Engineer: A histidine in a loop beside an exposed strand stands out at this site on 4a-hydroxytetrahydrobiopterin dehydratase, from a Candidatus Saccharibacteria bacterium.

The target sequence is MSQTPIRSKIGIITRVWNEENNKLVREFTFADFKSALKFVNKLGDIAENMNHHPDIELSWGKVRISLTTHSSNGITENDRKLANKIDEIIN

The starting 67-residue minibinder is MSSDFEFTYTEKLGNGYYAIIEQGKDTAEVFIRNEDDDNDDPWRIRIFDFDEESFEELMEWVKSKFS

Computed backbone of the complex, before any changes:
């Protein structure tokens, strides 16, 4: 795990996906919209390769990802696998 | 400078993919589905606080990714 003091000398890096209403949810921040969209593009390649699609909320400098399997009405192993791979994009 | 207000439209992407766009003043939702795939697990992208350029960039990405 390679990282400088992250965000700041005070901050704690969290890699935790929160469980909300049978979804895995995590928010990522970026410098601008273009950077956020590049992140969406990379996660899109993973999602297509797995044939498993996240719900994405996109705005200036922010991406919120919600993972669930609608056909199973909840969180599945595919959601957890996708969450791990998404974390690898950032880390 | 374009004016995008509350309405819904569909855009064909290729290879059976299409996008349903529900566009409001400050938000839009893009659902991406395939005609031959009936598994109710579409891509859902909600964009908010966007401007015309950002939405155009999103749609260019959608067309490129799913063509």
């Amino acid at each position: 795990m390679s990282q400088t003091p992250i965000r700041s000398k005070i901050g704690i890096i969290t890699r935790v996906w929160n469980e909300e209403n049978n979804k895995l949810v995590r928010e990522f921040t970026f410098a601008d919209f273009k950077s956020a969209l590049k992140f969406v593009n990379k996660l899109g390649d993973i999602a297509e390769n797995m044939n498993h699609h996240p719900d994405i909320e996109l705005s200036w400098g922010k991406v919120r990802i919600s993972l669930t399997t609608h056909s199973s009405n909840g969180i599945t192993e595919n959601d957890r696998k996708l969450a791990n791979k998404i974390d690898e994009i950032i880390n | 400078m374009s004016s995008d207000f509350e309405f819904t439209y569909t855009e064909k992407l290729g290879n059976g993919y299409y996008a349903i766009i529900e566009q409001g003043k400050d938000t839009a939702e893009v659902f991406i589905r395939n005609e031959d795939d009936d598994n109710d697990d579409p891509w859902r992208i909600r964009i908010f606080d966007f401007d015309e350029e950002s939405f155009e960039e999103l749609m260019e990405w959608v067309k490129s990714k799913f063509s």

How do they meet?

Analyst: All structures and binding effects here are computed, not measured. The binder's fourth strand pairs with target Ile56 and Leu58, near that histidine, His53. The binder's helix lies against the target helix running from Phe33 to Glu48.

Engineer: Binder Phe48 makes a backbone hydrogen bond with target Leu58 and rests against Ser59. Does F48I make a better binder?

Analyst: No, it is predicted to be no different, so Phe48 stays. Isoleucine keeps both contacts, suggesting the ring is dispensable.

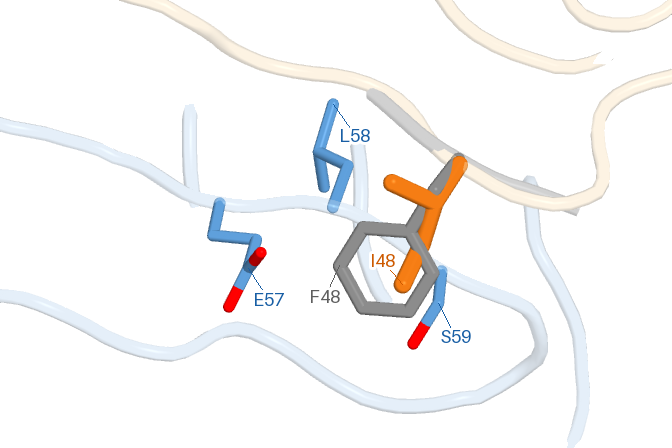
F48I is shown by target Glu57, Leu58 and Ser59, with the old side chain gray, the new one orange and target residues blue. Here and below, any dashes link polar atoms that lie close in one sampled model; the text goes by what most predictions agree on, which may be fewer bonds.

Engineer: Binder Tyr17 grazes target Glu48, and binder Glu57 grazes target Phe33, Lys34 and Leu37. Does Y17F/E57L help or hurt?

Analyst: Neither, in the prediction, and both are dropped. Leucine settles against target Phe33 and Lys34, while phenylalanine finds no lasting partner.

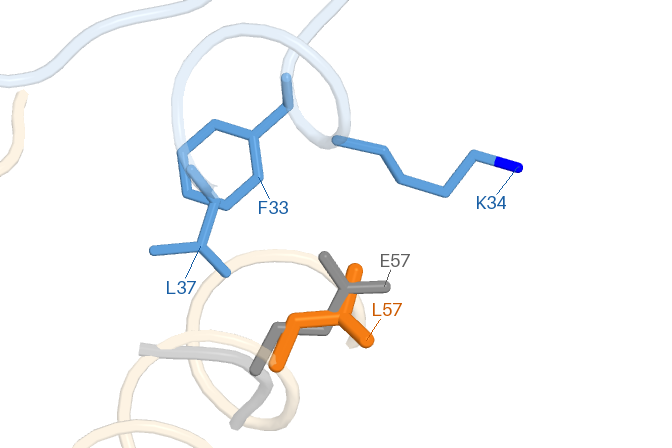
E57L is shown with target Phe33, Lys34 and Leu37.

Engineer: D37R/F48L replaces binder Asp37, which has no stable contact, and Phe48 on the paired strand. What is the effect?

Analyst: Favourable: predicted binding improves, making this the best design so far. Binder Leu48 keeps the backbone bond and, along with Arg46, packs against target Glu57. Binder Arg37 only brushes target Glu48 and Asn51, though its charge may suit that acidic neighbourhood. Neither swap can take sole credit.

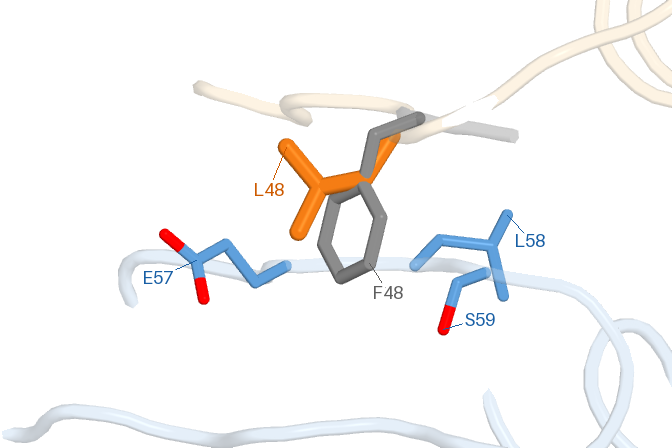
F48L is shown with target Glu57, Leu58 and Ser59.

Engineer: Binder Asp41 has one hydrogen bond, involving the backbone, with target His53. Is D41N a favourable change?

Analyst: Yes, it is computed to be favourable and is carried forward. Binder Asn41 lies against target His52 and His70, adds a backbone pairing with His53, and bonds to the backbones of Thr68 and His70. An amide can donate hydrogen bonds as well as accept them, which probably suits this loop better than a carboxylate.

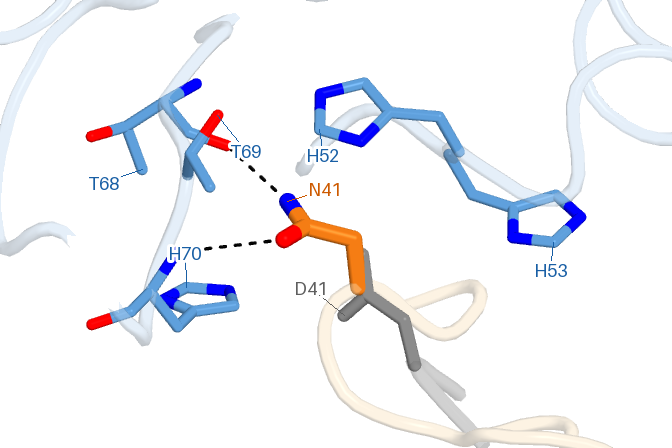
D41N is shown with target His52, His53, Thr68, Thr69 and His70.

Engineer: Binder Arg37 now forms a salt bridge with target Glu48, and binder Glu57 another with target Lys34. Binder Leu48 touches target Glu57, while Arg33 has no steady partner. Would R33P/R37E/L48H/E57L hold more firmly?

Analyst: No, less firmly by prediction, so it is discarded. Binder His48 bonds to target Glu57, but both salt bridges go and binder Asn41 loses some loop contacts. Placing an acid near target Glu48 is one plausible cost.

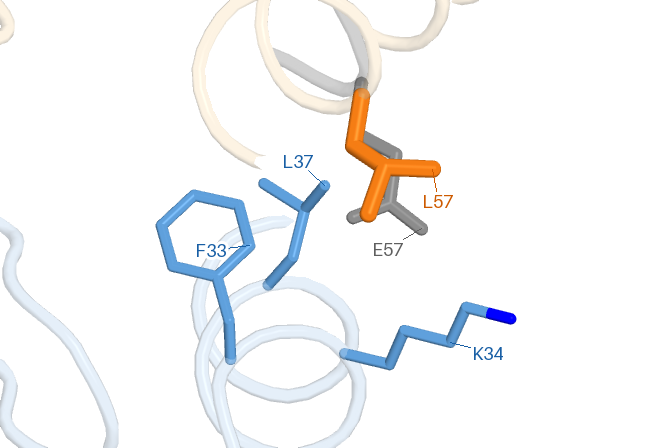
E57L is shown with target Phe33, Lys34 and Leu37.

Engineer: Binder Ile47 sits against target Phe33, and binder Lys63 makes no lasting contact. Does I47L/K63R make a better binder?

Analyst: No, modelled binding is about the same, and neither is kept. Binder Leu47 reaches target Leu58 as well as Phe33, while Arg63 stays uninvolved. Either branched hydrophobe seems adequate here.

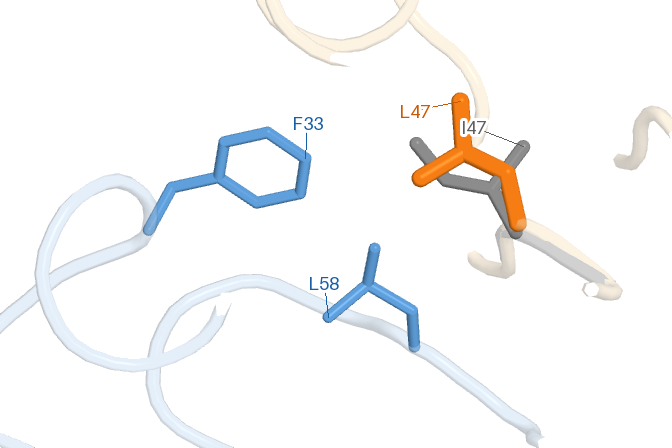
I47L is shown with target Phe33 and Leu58.

Engineer: Binder Arg44 packs and forms a salt bridge with target Asp55, and its backbone pairs with Ile56. Does R44K help or hurt?

Analyst: Neither, as predicted, so arginine stays. Lysine loses the bridge but keeps the packing and pairing, so that bridge may add little.

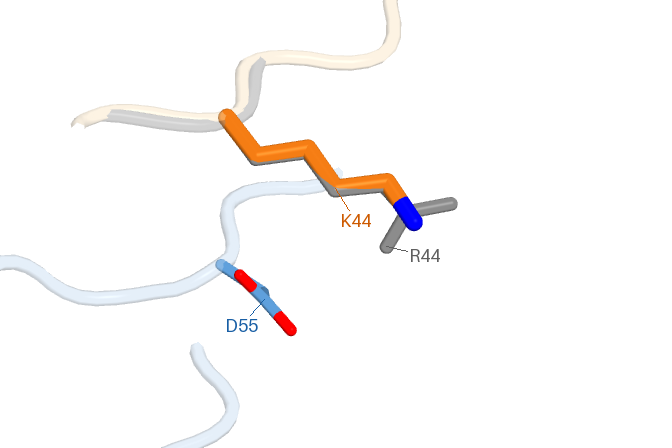
R44K is shown with target Asp55.

Engineer: Binder Asp38 has a backbone bond to target Asn51, and binder Leu48 touches target Glu57. Binder Glu57 bridges to target Lys34, and binder Lys65 engages target Asn41 and Asp45. How does D38P/L48H/E57L/K65L fare?

Analyst: Predicted binding suffers badly, and the variant is dropped. Binder Pro38 and Arg37 lose target Asn51, His48 shifts toward target Ser59, and both new leucines make only glancing contact. Losing polar anchors in both loop and helix probably adds up.

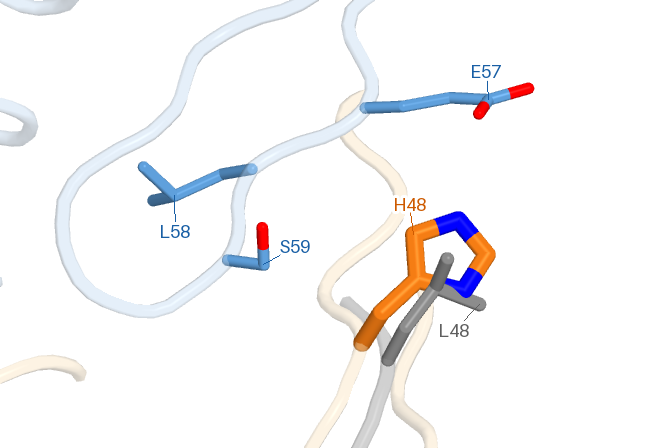
L48H is shown with target Glu57, Leu58 and Ser59.

Engineer: Binder Trp43 lies against target Val40, Leu43, Gly44, His53 and Ile56, and bonds to Glu48. Binder Pro42 skims target His53 and Pro54, binder Ser54 touches target Phe33, and Asp51 has no steady partner. Is P42Y/W43M/D51T/S54T favourable?

Analyst: Yes, the prediction is favourable, and this becomes the best design so far. Binder Met43 covers target Gly44, His53 and Ile56, and Thr54 keeps Phe33. Tyr42 only skims His53, and Thr51 stays uninvolved. Binder Arg37 trades target Asn51 for a bond to His53, while binder Asn41 bonds to both. A slimmer residue at 43 may let the loop settle, though no swap is isolated.

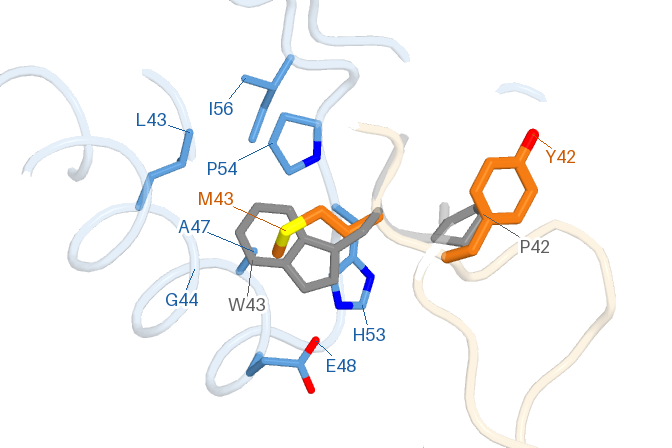
P42Y/W43M is shown with target Leu43, Gly44, Ala47, Glu48, His53, Pro54 and Ile56.

Engineer: Binder Tyr17 now bonds to target Glu48, and both it and binder Phe66 pack there. Binder Met43 covers target Gly44, His53 and Ile56, and binder Leu48 touches target Glu57. Would Y17R/M43Y/L48D/F66L hold more firmly?

Analyst: No, it is expected to hold less firmly and is set aside. Binder Arg17 and Tyr43 both engage target Glu48, but Leu66 scarcely reaches it, and Arg37 loses both Glu48 and His53. Binder Asp48 also sits near target Glu57, where like charges probably repel.

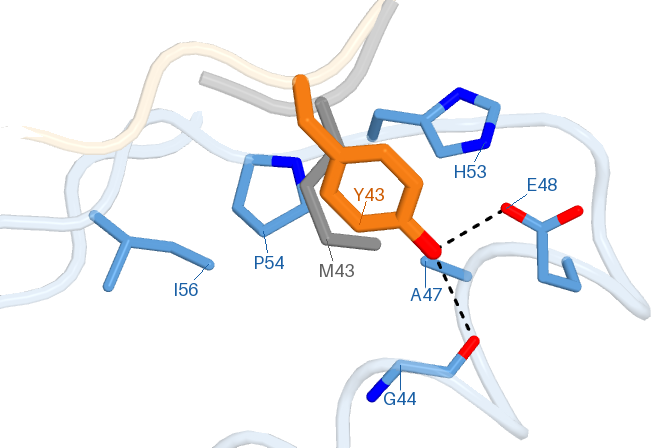
M43Y is shown with target Gly44, Ala47, Glu48, His53, Pro54 and Ile56.

Engineer: Binder Arg44 still bridges to target Asp55. Does R44K make this version a better binder?

Analyst: No, the prediction is essentially unchanged, and arginine remains. Again lysine keeps the packing and backbone pairing without the bridge.

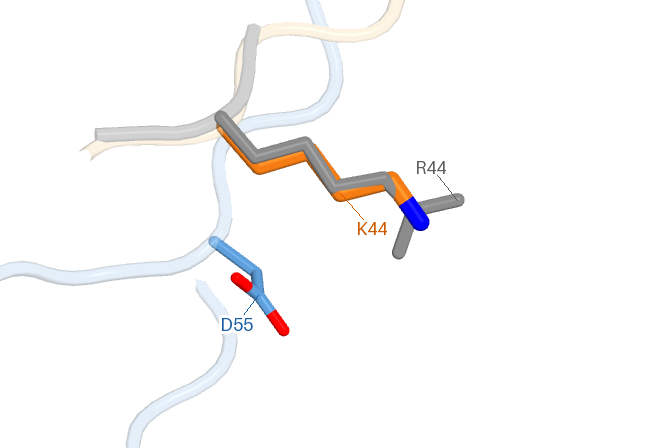
R44K is shown with target Asp55.

Engineer: Binder Arg37 engages target Glu48 and His53. Binder Arg46 bridges to target Glu57, and its backbone pairs with Ile56 and Leu58. Does R37Q/R46E help or hurt?

Analyst: It is predicted to hurt and is not kept. Binder Gln37 hardly reaches the target, Glu46 faces target Glu57 with a like charge, and Arg44 loses its bridge. The backbone pairing survives, pointing to charge as the likely problem.

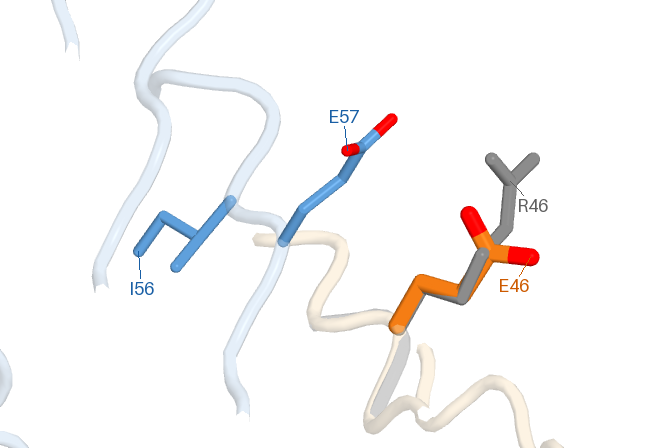
R46E is shown with target Ile56 and Glu57.

Engineer: Binder Asn41 bonds to target Asn51 and His53. Binder Arg44, Arg46 and Lys65 bridge to target Asp55, Glu57 and Asp45, respectively. What is the effect of N41W/R44Q/R46I/K65Q?

Analyst: Strongly unfavourable in the model, so it is dropped. No reliable bound arrangement emerges, leaving no contacts to interpret. Lost positive charge and added bulk in the loop are both possible causes.

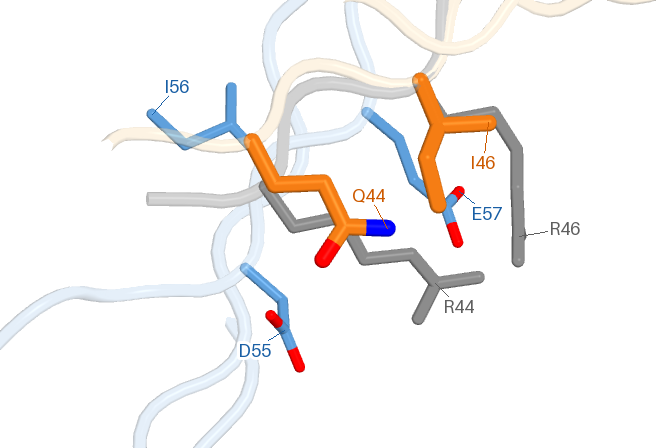
R44Q/R46I is shown with target Asp55, Ile56 and Glu57.

Engineer: M1Q/R37D/N41D/M43W changes the uninvolved binder Met1 and restores three starting residues. It replaces Arg37, Asn41 and Met43, which all contact target His53. Is it favourable?

Analyst: No, it is computed to be unfavourable and is discarded. Binder Asp37 loses contact, and Asp41 keeps just a bond to the backbone of target His53. Binder Trp43 engages target Glu48 while Tyr17 and Phe66 lose their packing there, perhaps through crowding.

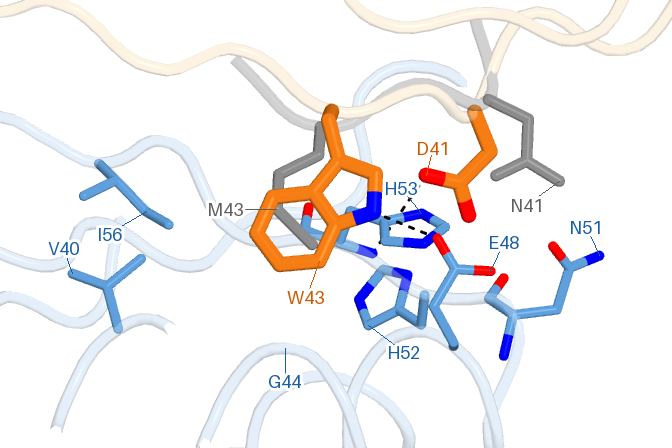
N41D/M43W is shown with target Val40, Gly44, Glu48, Asn51, His52, His53 and Ile56.

Engineer: R44K/S64E changes binder Arg44, beside target Asp55, and Ser64, which has no stable contact. Would it hold more firmly?

Analyst: No, about as firmly by prediction, so neither is adopted. Binder Lys44 behaves as before, and Glu64 finds no partner.

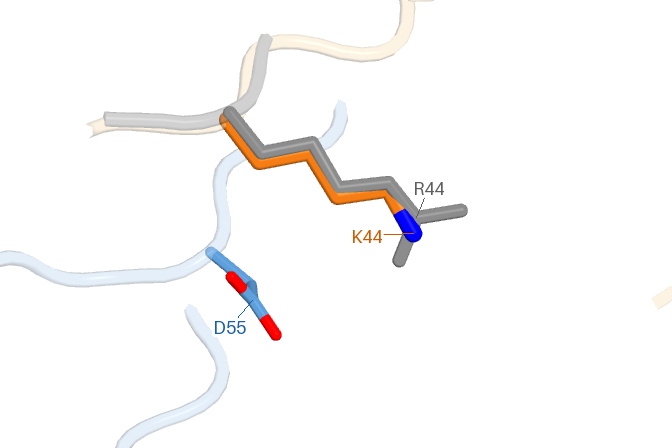
R44K is shown with target Asp55.

Engineer: Binder Tyr17 packs against target Glu48 and hydrogen-bonds to it. Does Y17M make a better binder?

Analyst: No, a far worse one in the prediction, so tyrosine stays. Methionine makes no lasting contact, binder Arg37 loses target Glu48 and His53, and binder Asn41 loses His53. Tyrosine seems to support this whole network. The earlier neutral variant containing Y17F kept a ring and came before the network formed.

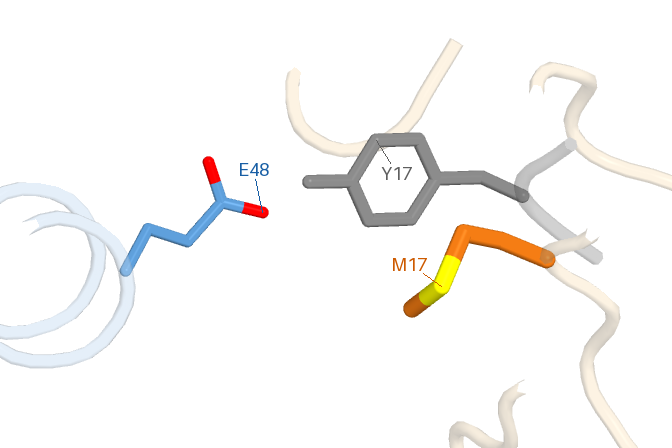
Y17M is shown with target Glu48.

Engineer: Binder Tyr42 skims target His53, Arg44 bridges to target Asp55, Thr54 touches target Phe33, and Lys65 engages target Asn41 and Asp45. Does Y42G/R44E/T54V/K65N help or hurt?

Analyst: It is predicted to hurt badly and is dropped. The model finds no dependable complex, so contacts cannot explain it. An acid facing target Asp55 and the loss of binder Lys65 are reasonable suspects.

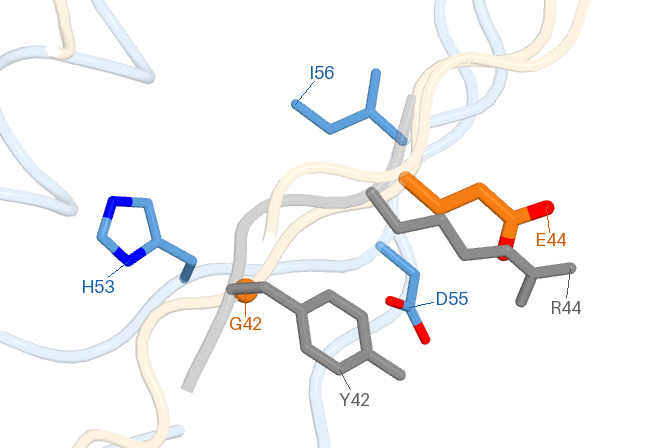
Y42G/R44E is shown with target His53, Asp55 and Ile56.

Engineer: Which design is best overall?

Analyst: The one combining D37R/F48L, D41N and P42Y/W43M/D51T/S54T. It has a confidently modelled interface and is predicted to bind far better than the start.

Its sequence is MSSDFEFTYTEKLGNGYYAIIEQGKDTAEVFIRNEDRDNDNYMRIRILDFTEETFEELMEWVKSKFS

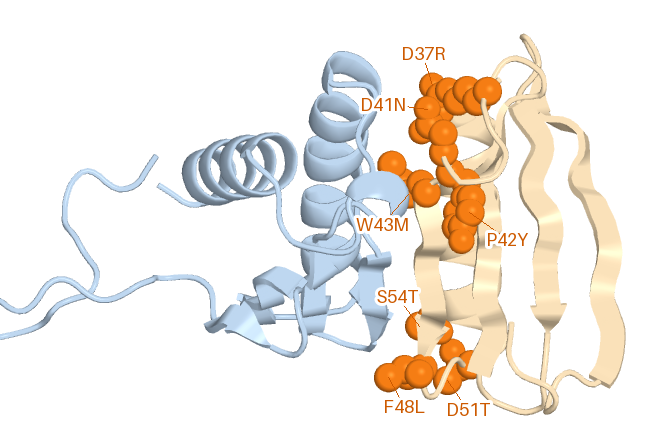
The final complex shows the target in pale blue, the binder in pale orange and side chains that differ from the start as orange spheres.

Engineer: What does this target want from a binder?

Analyst: The predictions favour a strand whose backbone, at binder positions 44, 46 and 48, pairs with target Ile56 and Leu58. Arginine or lysine suits 44, arginine suits 46, and hydrophobes suit 43, 45, 47 and 48, with methionine at 43 in the best design.

Around target Glu48, Asn51 and His53, they favour a polar network of binder Tyr17, Arg37 and Asn41, with Phe66 packed alongside. On the helix, the best design keeps binder Trp61 over target Leu37, Val40 and Asn41, binder Lys65 by target Asp45, and binder Thr54 and Glu57 by target Phe33 and Lys34.

They argue against replacing binder Tyr17 with methionine or returning position 41 to aspartate. Less directly, since those swaps come in groups, they disfavour removing Lys65 or placing acids at 37, 44, 46 or 48, opposite the target's own acids.